# Reading a minibinder's interface through side-chain swaps

The target is bis(5'-nucleosyl)-tetraphosphatase [asymmetrical] from Planctomycetia.

Target sequence: MAALREKQPVSCGILLFRKHKGRKQFLLMEHARRWDLPKGHVDPGETELQCALREFEEETGIDRTEIKLRKKFLYEDSYPVKNWKGRGADVDKRLVIFLAKLKRGVSGKVVPTEHLGYRWVDWDPPHDIQEKTINPLLEQVARFIRQQRKKNKKAKK

Starting minibinder: QPLTEAQAEELRAKLIRERPAYAAEQEAKGLYDPDDPESEFELDQEMKRLMRAYKRLLLERAQQ

Every structure and every change in binding described here comes from prediction, not from measurement.

## Helix 2 beside target K93

The first mutant makes the swap E42A in the starting design, which serves as the template until something outperforms it. Binder E42, in helix 2, forms a salt bridge with target K93, hydrogen-bonds to H41 and rests against W84. With alanine there, predicted binding drops. A42 only grazes target H41. Binder F41 trades target S11 for G40, and binder E40 loses its bridge to target R33. A methyl group probably cannot replace a side chain that supplies both reach and charge, and the template keeps E42.

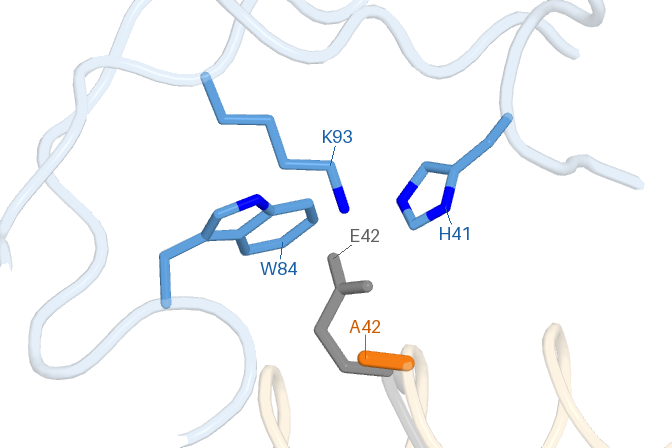
E42A beside target H41, W84 and K93, with the old side chain in gray, the new one in orange and target residues in blue. The close-ups each come from a single predicted structure, whose polar contacts are dashed; the text goes by what most predictions agree on, which may be fewer bonds.

One turn earlier, E38D shortens a glutamate that hydrogen-bonds to target Y79, lies against Y79 and V81, and pairs with K93. This is probably a worse binder, according to the model. Aspartate keeps the hydrogen bond and the salt bridge and leans on K93, but gives up the packing against Y79 and V81. Binder E40 again loses target R33. Charge alone seems insufficient at position 38, so E38 stays.

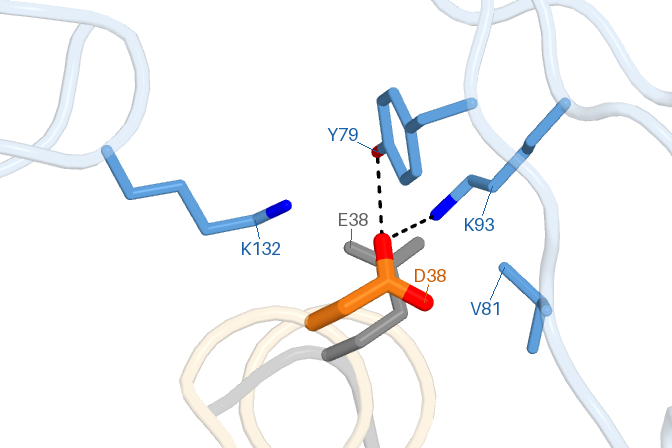
E38D with target Y79, V81, K93 and K132.

E38N replaces the same glutamate, the partner of target Y79, V81 and K93, with a short neutral amide. The mutant is predicted to perform worse than the template. N38 retains only packing against Y79. Binder R12 gains a hydrogen bond to the backbone of target P112, and binder E42 now touches target V81, but these do not make up the loss. Both swaps suggest that glutamate's length helps it combine packing with polar contacts.

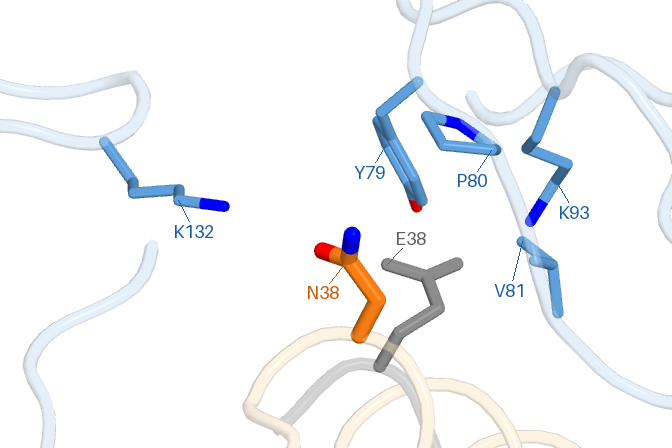
E38N with target Y79, P80, V81, K93 and K132.

## Helix 1 along target P112 to L116

R12F puts an aromatic ring in helix 1, where the arginine lies against target P112 and T113 and hydrogen-bonds to the backbone of H115 and L116. With this swap, the binder is expected to bind far less tightly. The model finds no dependable placement for it, so new contacts cannot be read. A plausible reason is that backbone carbonyls need hydrogen-bond donors, which arginine carries on a flexible arm and the phenylalanine ring lacks.

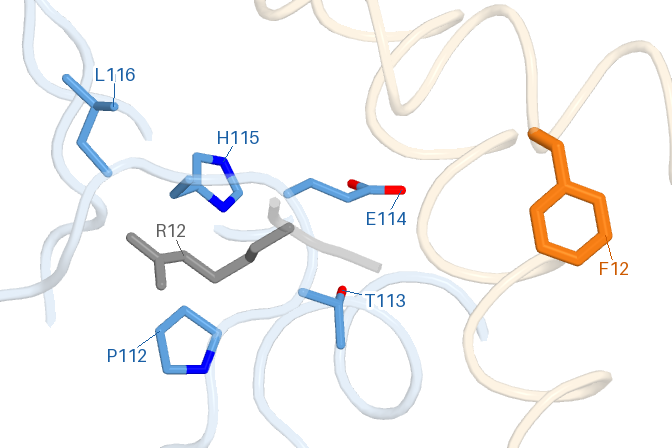
R12F laid onto the template's pose, beside target P112 through L116.

## Position 40 and the amino-terminal loop

E40V, in helix 2, exchanges a glutamate that pairs with target R33 for a small hydrophobic residue. Should this swap be made, recognition of the target is predicted to deteriorate. The mutant's position on the target is uncertain. Valine offers nothing polar to the nearby target arginines, and its branching close to the backbone suits helices poorly; either could contribute.

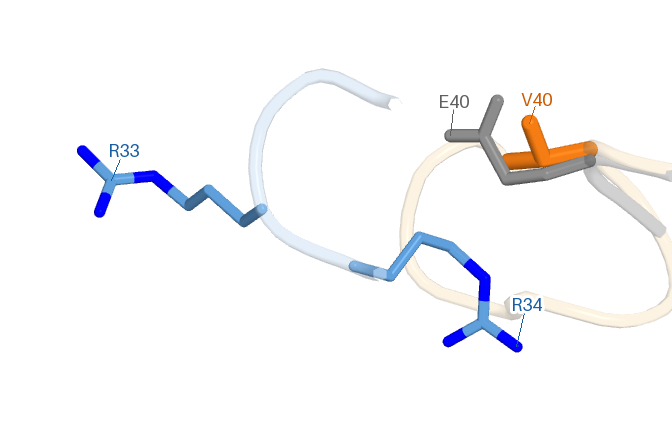
E40V near target R33 and R34.

E40G removes that side chain altogether, including the carboxylate that meets target R33. Edited this way, the binder is predicted to bind much less strongly. Again no reliable complex emerges. Glycine leaves no side chain to set against the target and tends to loosen helices, which may explain why it costs more than valine.

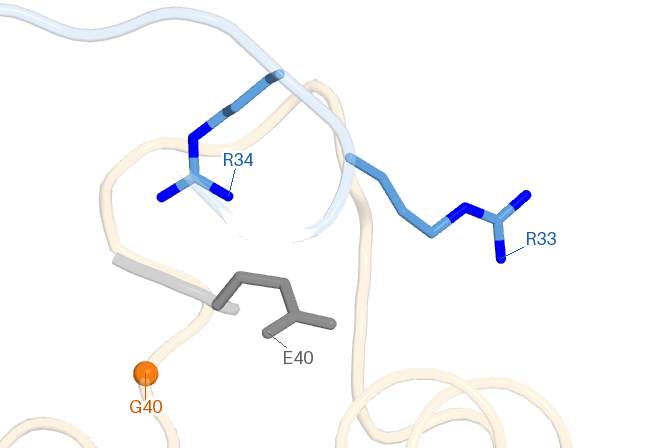
E40G near target R33 and R34.

T4F changes a residue in the binder's amino-terminal loop that has no lasting contact with the target. Modelled binding falls. The mutant cannot be placed with confidence, and the contacts do not explain the loss. The starting design remains the template.

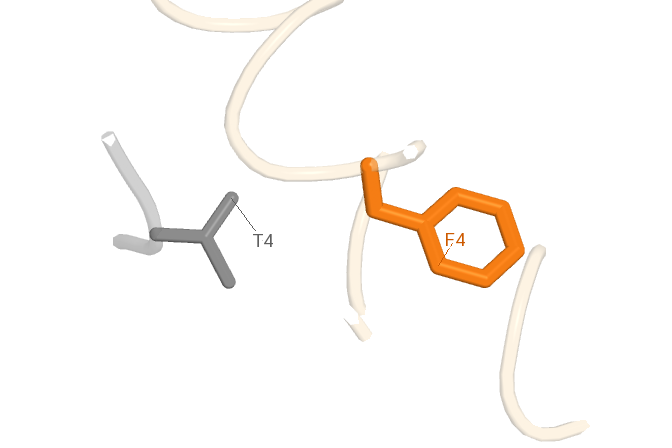
T4F laid onto the template's pose, with no target residue near enough to draw.

## The start of helix 2 beside target R33 and R34

E40Q keeps the length of the glutamate that bridges to target R33 but makes its tip neutral. The prediction marks this as probably a better binder. Q40 settles against target R34, while binder D35 takes over the salt bridge with R33 and binder D44 gains a hydrogen bond to target H31. The position seems to favor a long, polar, helix-friendly residue without needing a charge, perhaps because the binder already has several acids nearby. E40Q enters the template.

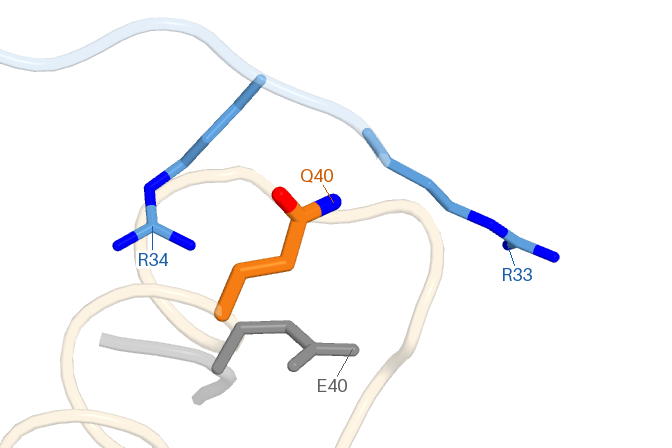
E40Q near target R33 and R34.

P37Y replaces a helix 2 proline that only brushes target R34 and K132. Against the target, this mutant is computed to do better than the template. Y37 packs against target R34, D36 and K132 and hydrogen-bonds to D36, K39 and T133. Binder Q40 also gains a backbone hydrogen bond to R34. The ring probably fills space that proline leaves open, with a hydroxyl suited to the polar surroundings. The template now carries both P37Y and E40Q.

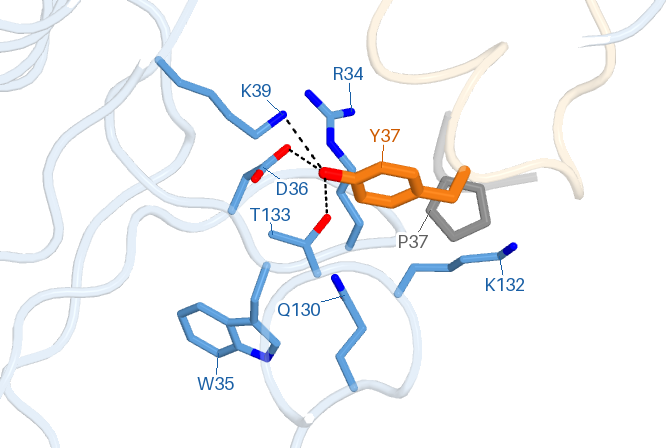
P37Y among target R34, D36, K39, K132 and T133.

Y37H puts a smaller ring in place of that tyrosine, which contacts target R34, D36, K39, K132 and T133. The binder is expected to hold about as tightly as before. H37 lies against target R34, Q130 and K132 and hydrogen-bonds to the backbone of R33. Binder E38 adds a salt bridge to target K132, and binder Q40 exchanges its backbone hydrogen bond to R34 for another to the same residue. Tyrosine's particular bonds therefore look replaceable when another polar ring occupies the site. With no clear gain, Y37 stays.

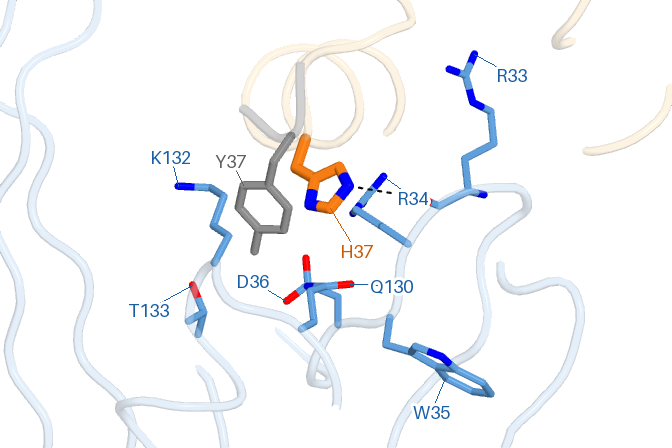
Y37H among target R33, R34, D36, Q130 and K132.

## Both helices around target E114

K48N alters a helix 2 lysine that forms salt bridges with target E55, E59 and E114 and also lies along E114. With asparagine in its place, recognition is predicted to deteriorate sharply. No trustworthy arrangement of the complex is found. A short neutral amide presumably can neither reach into this acidic cluster nor balance its charge.

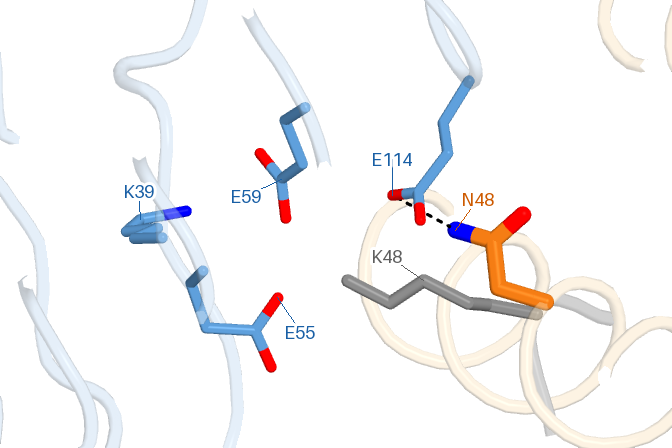
K48N with target K39, E55, E59 and E114.

R12Y returns to helix 1. In the current template, R12 rests on target P112 and T113, hydrogen-bonds to the backbone of H115 and L116, and shares a backbone-to-backbone hydrogen bond with T113. If tyrosine is put here, the binder is predicted to bind far less strongly. Y12 merely skims target E114. Binder E5 loses target K109 and V111, and binder L15 loses E114, although binder R52 gains bridges to target E55 and E58. As with phenylalanine, a rigid ring seems not to fit, and here it appears to push helix 1 away.

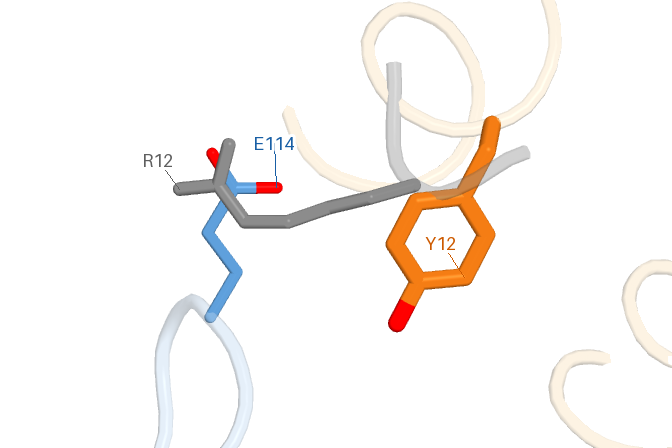
R12Y near target E114, with the template laid onto the mutant's pose.

R12S puts a small hydroxyl side chain where arginine spans target P112 to L116. Binding drops in the model, though less than with either ring. S12 still touches T113 and hydrogen-bonds to the backbone of H115, but the contacts with P112 and L116 are gone. Serine probably lets the helix stay seated while doing only part of arginine's job. The template keeps R12.

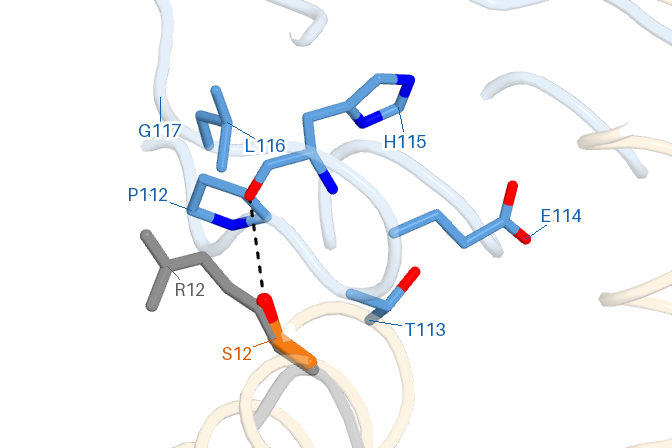
R12S beside target P112 through G117.

K48Y sets a large aromatic residue where lysine pairs with target E55, E59 and E114. The predicted verdict is a much worse binder. Its contacts are unknown because the model settles on no clear pose. Since both a small and a large neutral residue fare badly, the positive charge on a flexible chain is likely what matters.

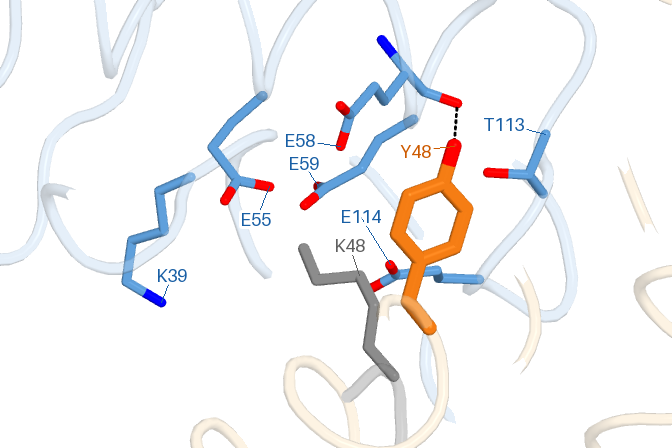
K48Y with target K39, E55, E58, E59 and E114.

D44F, one turn earlier in helix 2, replaces an aspartate that hydrogen-bonds to target H31 and forms a salt bridge with R34. This mutant is computed to perform far worse than the template. It too lacks a credible bound structure. Phenylalanine can make neither polar interaction and may crowd the site, though a single swap cannot separate these effects. D44 stays.

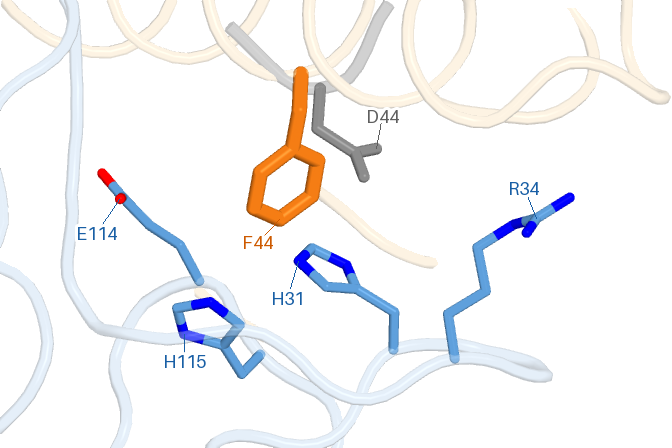
D44F with target H31, R34, E114 and H115.

L15Y enlarges a helix 1 leucine that rests against target E114. With tyrosine, the binder is expected to bind more tightly. Y15 still lies on E114, and binder L11 now meets target T113. The contacts change little, so any explanation is tentative: a broad ring with a polar tip may suit this charged surface and seat the helix more snugly. L15Y joins the template.

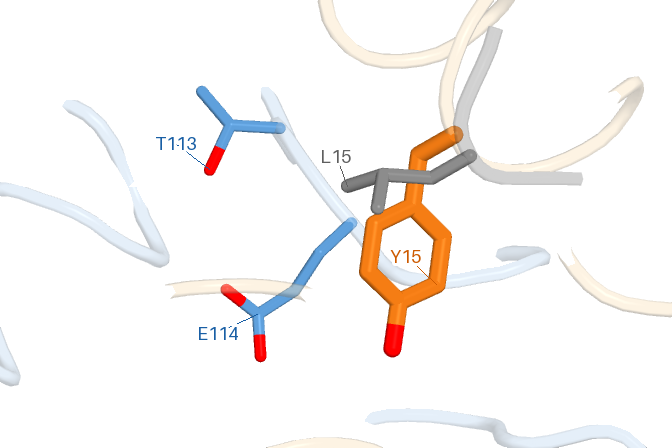
L15Y beside target T113 and E114.

## Position 40 and the target's arginine pair

Q40E restores the original glutamate, now in the presence of Y15 and Y37. The template's Q40 lies against target R33 and R34 and makes a backbone hydrogen bond to R34. Should the charge return, predicted recognition deteriorates greatly. The complex is too uncertain to show new contacts. With binder D35 and D44 already paired to these arginines, another acid may mostly repel its own neighbors. The result agrees with the earlier gain from E40Q, and Q40 stays.

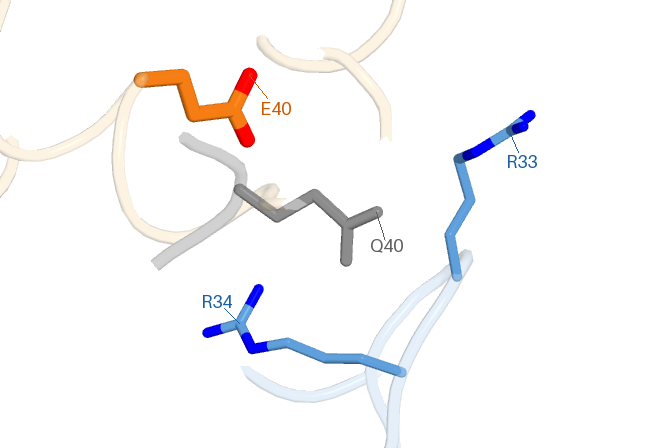
Q40E laid onto the template's pose, near target R33 and R34.

## What this target wants from a binder

The best design carries L15Y, P37Y and E40Q. It is predicted to bind far better than the starting design, and its interface is modelled with confidence.

Final minibinder: QPLTEAQAEELRAKYIRERPAYAAEQEAKGLYDPDDYESQFELDQEMKRLMRAYKRLLLERAQQ

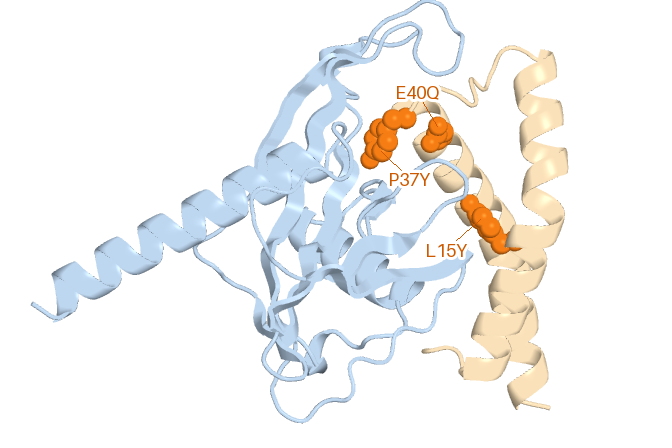
The whole final complex, with the target in pale blue, the binder in pale orange and the changed side chains Y15, Y37 and Q40 as orange spheres.

The predictions favor a binder anchored by well-placed charged side chains. Binder position 12 calls for arginine to reach the backbone of target H115 and L116, position 48 for lysine facing target E55, E59 and E114, and position 44 for aspartate beside target H31 and R34. Glutamates at binder positions 38 and 42 pair with target K93 while packing against Y79 and V81, and against H41 and W84, respectively. Binder E5, I16, F41, Q45 and R52 also line the interface, but no swap tests their importance.

Around these anchors, the predictions favor tyrosine at binder position 15 over target E114, a polar ring such as tyrosine or histidine at 37, and neutral glutamine at 40 against target R33 and R34.

They disfavor the aromatic swaps tried at binder positions 12, 44 and 48, the shorter side chains tried at 12, 38, 42 and 48, and valine, glycine or glutamate at 40. Added bulk appears to help where it fills space or builds on existing packing, and to hurt where it displaces a charged anchor. An opposite charge on the target is not reason enough to add one to the binder, especially when neighboring residues can already supply the partner.